# Side-chain substitutions in a minibinder against a Bacteroidales helix-turn-helix regulator

The target is a helix-turn-helix transcriptional regulator from Bacteroidales.

Target sequence: MIREAIKNRIADLGLSQREICSYAGMRAQNLSSFLCGTRSFSMRKLSALLGILGLTVGDARHVVGKYPPAEIYLAVADRISERGLKLRELSSLCSVNESSLSLFLKGRRLLELESLERVMTALGLELVSYGRPQLL

Starting minibinder: SGFEERIAALRAEIARLGEELERLRESGASPAAIRRTRAELAKYWQALFAEYDAWDREMARLERRGLLQ

All structures are computed, and every effect on binding is a prediction drawn from them, not a measurement.

## 1. Leu48Phe

Leu48, in the binder's second helix, has no steady contact with the target. Relative to the starting design, the first incumbent, the predicted outcome of Leu48Phe is a large loss. The candidate cannot be placed reliably on the target. The interface as it stands may lack room for the ring.

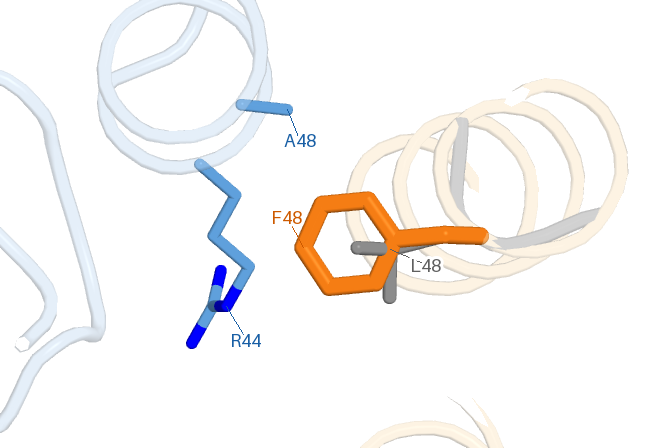
Leu48Phe overlaid on the incumbent's pose near target Arg44 and Ala48, with the old side chain gray, the new one orange and target residues blue. The close-ups each come from a single predicted structure, whose polar contacts are dashed; the description keeps to bonds found in a majority of the models.

## 2. Leu21Val/Asp56Asn

Leu21, in the binder's first helix, rests against target Gln134, while Asp56, in the second, hydrogen-bonds to target Ser42 and forms a salt bridge with Arg44. Predicted binding after Leu21Val/Asp56Asn is weaker, and no dependable binding mode emerges. Valine has less reach and asparagine lacks the charge, so either could be responsible.

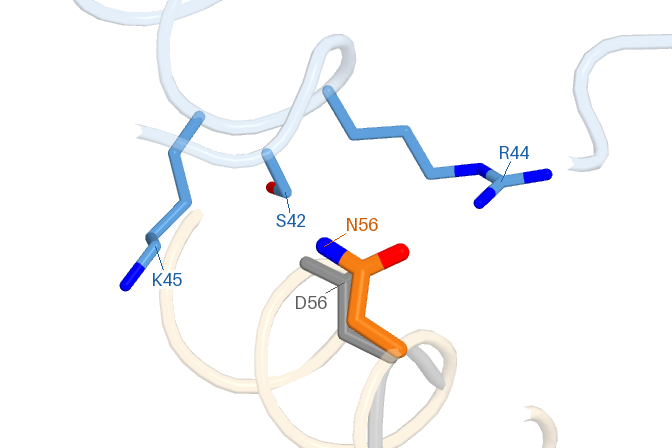
Asp56Asn overlaid on the incumbent's pose near target Ser42, Arg44 and Lys45.

## 3. Asp56Tyr

Here binder Asp56, the partner of target Ser42 and Arg44, is replaced alone. The modelled effect of Asp56Tyr is strongly unfavorable, and the binder's placement becomes uncertain. Both substitutions at this position remove a negative charge, which suggests that the basic target surface prefers an acid.

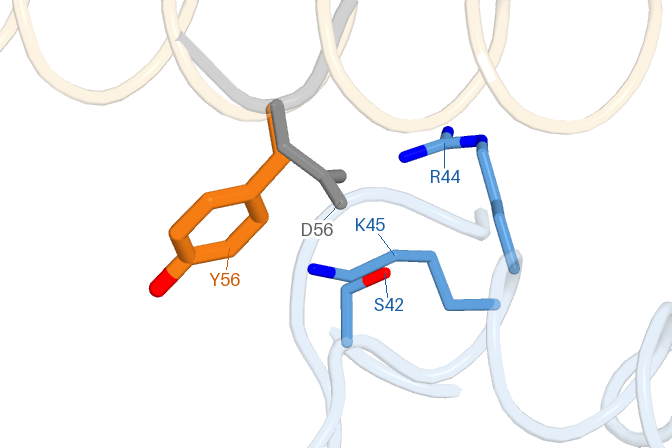
Asp56Tyr overlaid on the incumbent's pose near target Ser42, Arg44 and Lys45.

## 4. Arg25Trp/Gln46Glu

Arg25, in the binder's first helix, lies against the like-charged target Arg132 and hydrogen-bonds to the backbone of Leu136. Gln46, in the second, touches target Gly25 and hydrogen-bonds to the Ser22 backbone. Arg25Trp/Gln46Glu is likely a major setback for binding. No reliable complex is obtained, and the cost cannot be divided between the substitutions, although both alter groups that bond to target backbone.

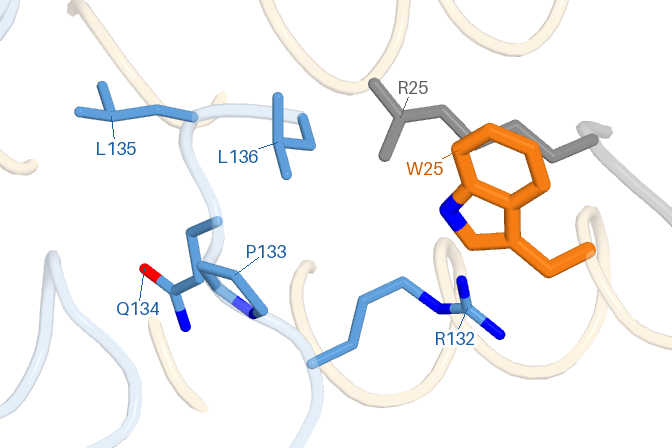
Arg25Trp beside target Arg132 through Leu136.

## 5. Gln46His

Binder Gln46, which meets target Ser22 and Gly25, now changes alone. Gln46His leaves the predicted interaction essentially undisturbed, and the incumbent stays. Histidine keeps the Gly25 contact without the hydrogen bond to Ser22, so that bond probably contributes little.

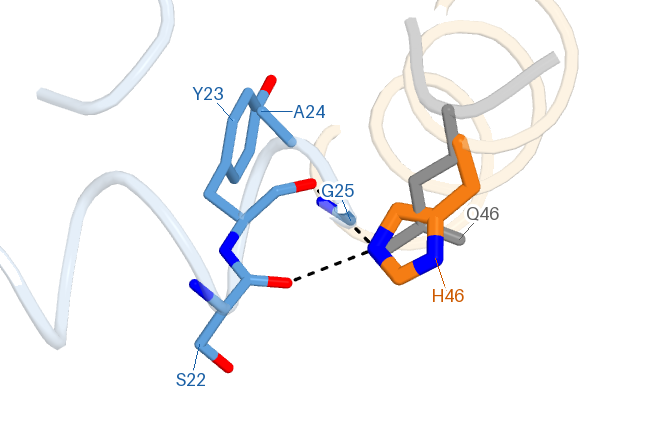
Gln46His beside target Ser22, Tyr23, Ala24 and Gly25.

## 6. Ala15Phe

Ala15, in the binder's first helix, only grazes target Tyr67 and Pro68. The Ala15Phe variant is expected to lose affinity. Its position on the target is unresolved, so crowding by the larger side chain is only a possible explanation.

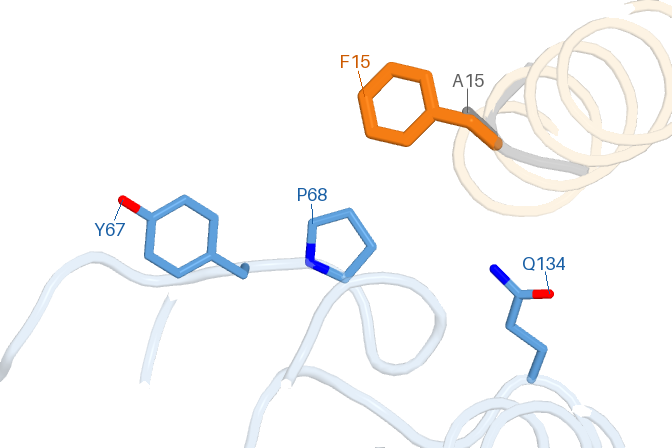
Ala15Phe near target Tyr67, Pro68 and Gln134.

## 7. Trp45Tyr/Tyr52Asp

Both positions lie in the binder's second helix. Trp45 contacts target Ala48, Gly51, Ile52, Pro68 and Leu135, while Tyr52 lies against target Arg44 and Ala48 and hydrogen-bonds to Glu71. The predicted outcome of Trp45Tyr/Tyr52Asp is a large gain, and this candidate becomes the incumbent.

The binder shifts on the target. Tyr45 nestles among target Tyr23, Ala24, Ala48, Ile52 and Gln134, hydrogen-bonding to the last. Asp52 forms salt bridges with target Arg44 and Lys45 and a hydrogen bond with Ser42. In the first helix, Arg11 and Ile14 leave target Pro68, while Ile7 reaches target Arg44 and Glu22 engages target Arg132. A smaller, hydrogen-bonding ring and an acid facing basic residues are both plausible benefits, but this candidate cannot separate them.

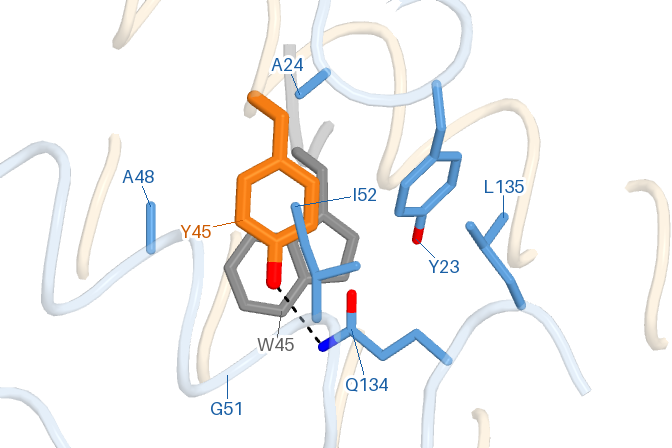
Trp45Tyr among target Tyr23, Ala24, Ala48, Ile52, Gln134 and Leu135.

## 8. Ile7Gln

Ile7, early in the binder's first helix, leans on target Arg44. Computed binding after Ile7Gln is weaker. Glutamine still touches Arg44, but binder Asp52 no longer lies snugly against that residue. A hydrophobic side chain may better support the arginine's aliphatic stem.

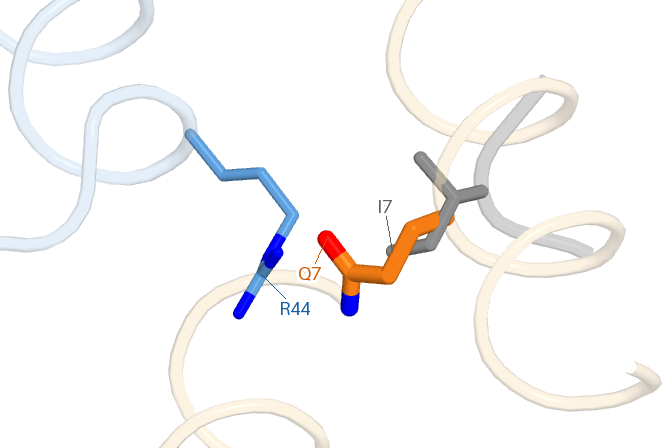
Ile7Gln beside target Arg44.

## 9. Asp52His

Binder Asp52 pairs with target Arg44 and Lys45 and hydrogen-bonds to Ser42. The predicted effect of Asp52His is strongly unfavorable. Histidine still touches both basic residues and bonds to the Arg44 backbone, but the salt bridges disappear. Binder Arg11 returns to target Pro68, while binder Ile7 and Glu22 lose their new contacts. The negative charge thus appears to help hold the shifted arrangement.

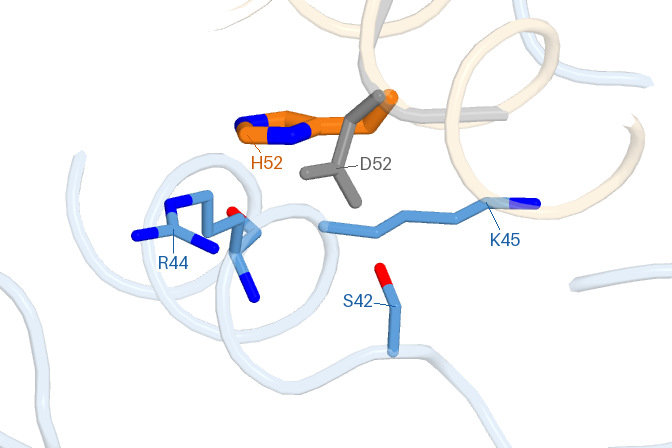
Asp52His near target Ser42, Arg44 and Lys45, with the incumbent overlaid on the candidate's pose.

## 10. Leu21Phe

Binder Leu21 touches target Gln134, in the loop near the target's C-terminus. Leu21Phe is likely an improvement in binding, and it is carried forward. The ring spreads across target Arg132, Pro133 and Gln134, and binder Arg38 and Leu41 gain contacts with target Tyr23 and Gln134, respectively. Broader coverage of the loop presumably outweighs the contacts lost between binder Glu22 and target Arg132 and between binder Arg25 and target Pro133.

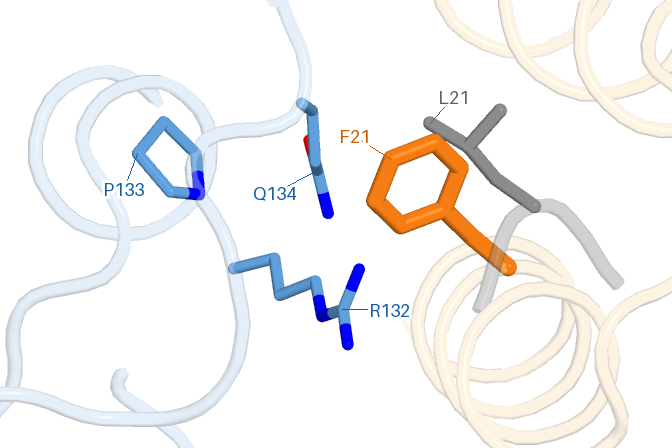
Leu21Phe beside target Arg132, Pro133 and Gln134.

## 11. Leu48Phe

In the present incumbent, binder Leu48 just brushes target Arg44 and Ala48. Leu48Phe reinforces the predicted interaction, and the candidate becomes the incumbent. Phe48 lies against target Arg44, Lys45 and Ala48. Binder Glu19 gains a hydrogen bond to target Tyr130 and binder Arg38 reaches target Leu136, although Asp52 loses its bond to target Ser42.

The same substitution was very costly in candidate 1. The intervening shift, together with smaller residues at neighboring binder positions 45 and 52, may have opened space for the ring.

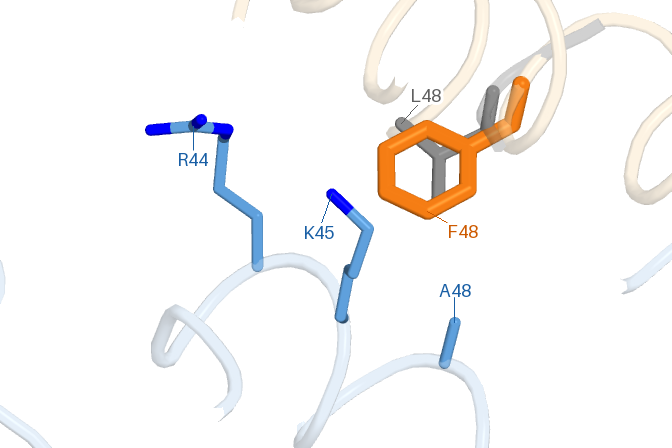
Leu48Phe beside target Arg44, Lys45 and Ala48.

## 12. Glu19Arg

Glu19, in the binder's first helix, hydrogen-bonds to target Tyr130. The Glu19Arg variant is expected to keep about the affinity of the incumbent, which is retained. Arginine finds no lasting partner, suggesting that the bond to Tyr130 is dispensable.

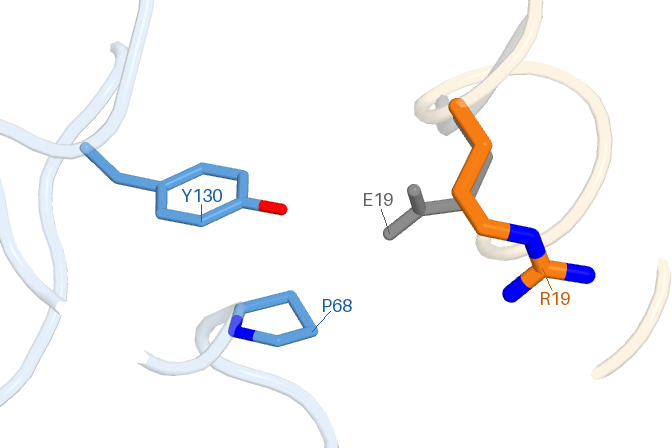
Glu19Arg near target Pro68 and Tyr130.

## 13. Arg11Leu

Binder Arg11 now rests against target Arg44. The predicted outcome of Arg11Leu is a wash, and the incumbent stands. Leucine preserves the contact, which therefore seems not to depend on charge. The bond from binder Glu19 to target Tyr130 again disappears at no evident cost.

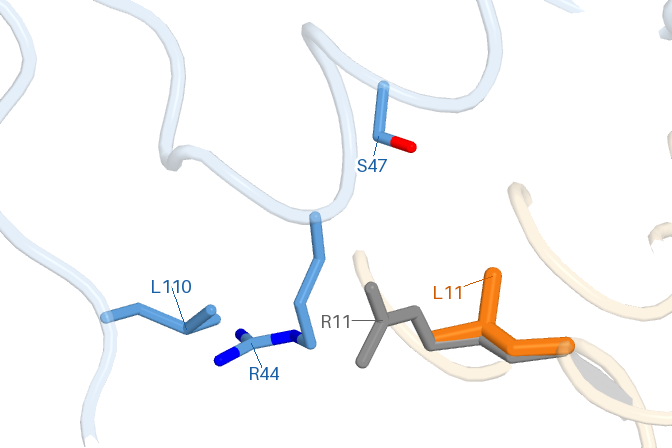
Arg11Leu near target Arg44, Ser47 and Leu110.

## 14. Arg25Phe/Trp55Asp

Binder Arg25 contacts target Arg132 and the Leu136 backbone, while Trp55, in the second helix, lies against target Arg44. Modelled binding after Arg25Phe/Trp55Asp is weaker. Phe25 still touches Arg132 but cannot make the hydrogen bond, and Asp55 has no steady target contact. Binder Ile7 regains target Arg44, but binder Phe21 loses target Pro133 and the Tyr130 bond lapses. Either substitution may be responsible; an acid near this basic patch evidently does not guarantee a salt bridge.

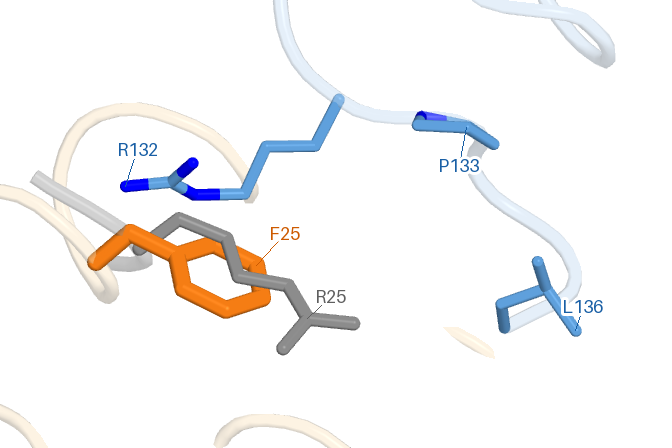
Arg25Phe near target Arg132, Pro133 and Leu136.

## 15. Asp52Tyr

Binder Asp52 forms salt bridges with target Arg44 and Lys45, and Asp52Tyr restores the starting residue. The computed effect is strongly unfavorable, with no trustworthy placement of the binder. As with histidine, a ring replaces a compact acid, so loss of charge is the likely common cause, perhaps compounded by bulk.

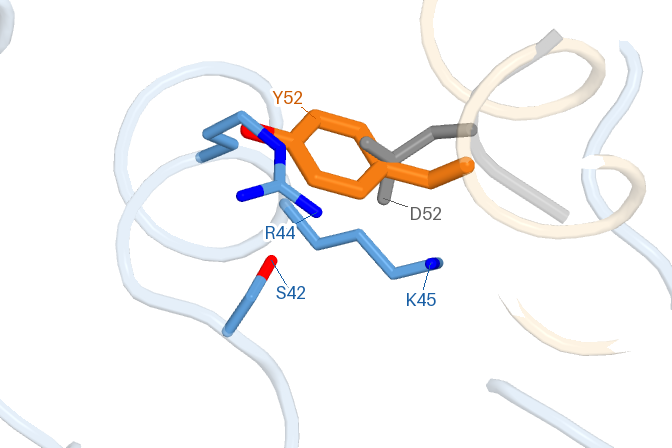
Asp52Tyr overlaid on the incumbent's pose near target Ser42, Arg44 and Lys45.

## 16. Ala42Lys

Ala42, in the binder's second helix, touches target Tyr23. Ala42Lys is likely neutral for binding and is not adopted. Lysine keeps the contact and adds a hydrogen bond to Tyr23 through its own backbone, while binder Gln46 bonds to the backbone of target Ser22. These additions bring no clear benefit, and the lysine's charge finds no partner.

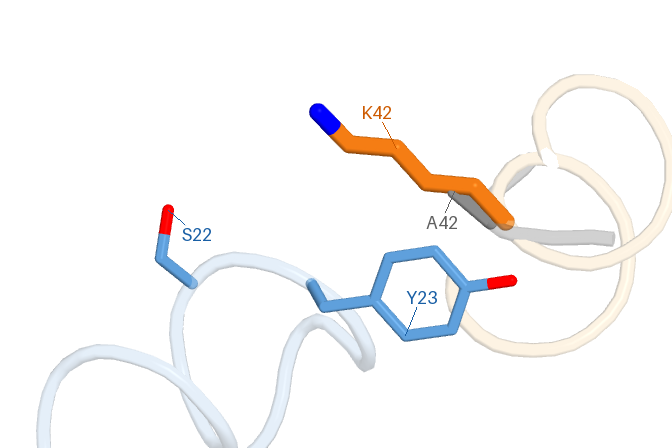
Ala42Lys beside target Ser22 and Tyr23.

## 17. Tyr45Gln

Binder Tyr45 contacts target Tyr23, Ala24, Ala48 and Ile52 and hydrogen-bonds to Gln134. Tyr45Gln severely undermines the predicted interaction. Glutamine keeps the hydrogen bond and the Ile52 contact but loses the rest, while binder Phe21 withdraws from target Arg132 and Pro133 and the Tyr130 bond is lost. The ring's ability to fill this largely nonpolar site appears essential, and the hydrogen bond alone insufficient.

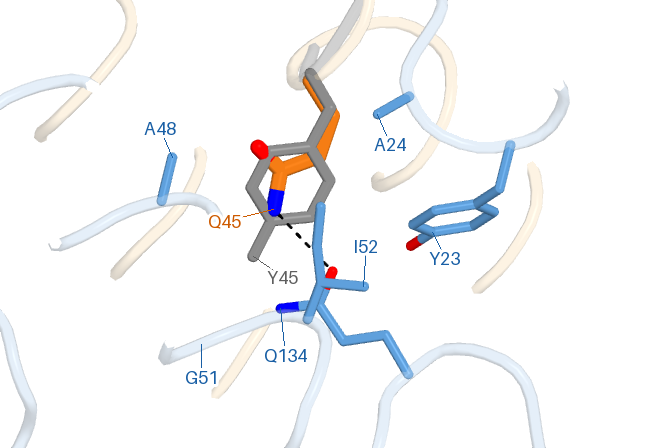
Tyr45Gln among target Tyr23, Ala24, Ala48, Ile52 and Gln134.

## The resulting design and the target's preferences

The best design is candidate 11, which carries Leu21Phe/Trp45Tyr/Leu48Phe/Tyr52Asp. It is predicted to bind far better than the starting design, through a confidently modelled interface.

Final sequence: SGFEERIAALRAEIARLGEEFERLRESGASPAAIRRTRAELAKYYQAFFAEDDAWDREMARLERRGLLQ

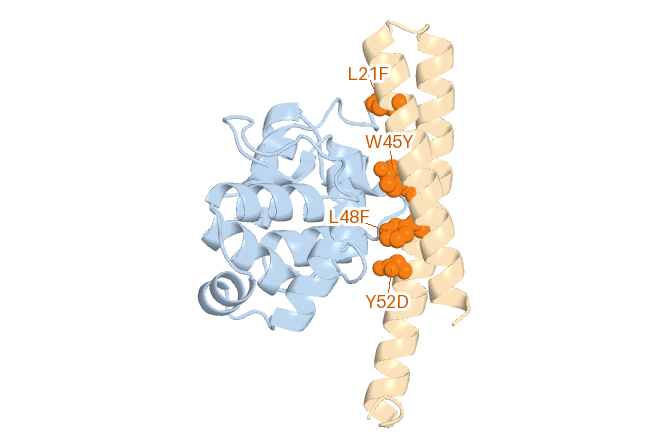
The final complex, with the target pale blue, the binder pale orange and side chains that differ from the start shown as orange spheres.

The predictions favor an aromatic center on the binder's second helix. Tyr45 fills the site around target Tyr23, Ala24, Ala48 and Ile52, flanked by the untested Phe49. Phe48 adds coverage of target Arg44, Lys45 and Ala48, but helps only in the later background, with its shifted pose.

Beside this center, target Arg44 and Lys45 favor acidic partners, most clearly binder Asp52, supported by Asp56 and the untested Asp53. On the binder's first helix, the predictions favor hydrophobic isoleucine over glutamine at position 7, and phenylalanine at 21 against target Arg132 to Gln134. Binder positions 11, 19, 42 and 46 each tolerate the single substitution tried there, so a peripheral hydrogen bond gained or lost is a poor guide.

The changes to avoid, by these predictions, are removing the acid at binder position 52 or 56, giving up the ring at 45 and, at least in the starting pose, adding bulk at 15. Binder Arg25 and Trp55 are prudently kept, although they were changed only in paired substitutions.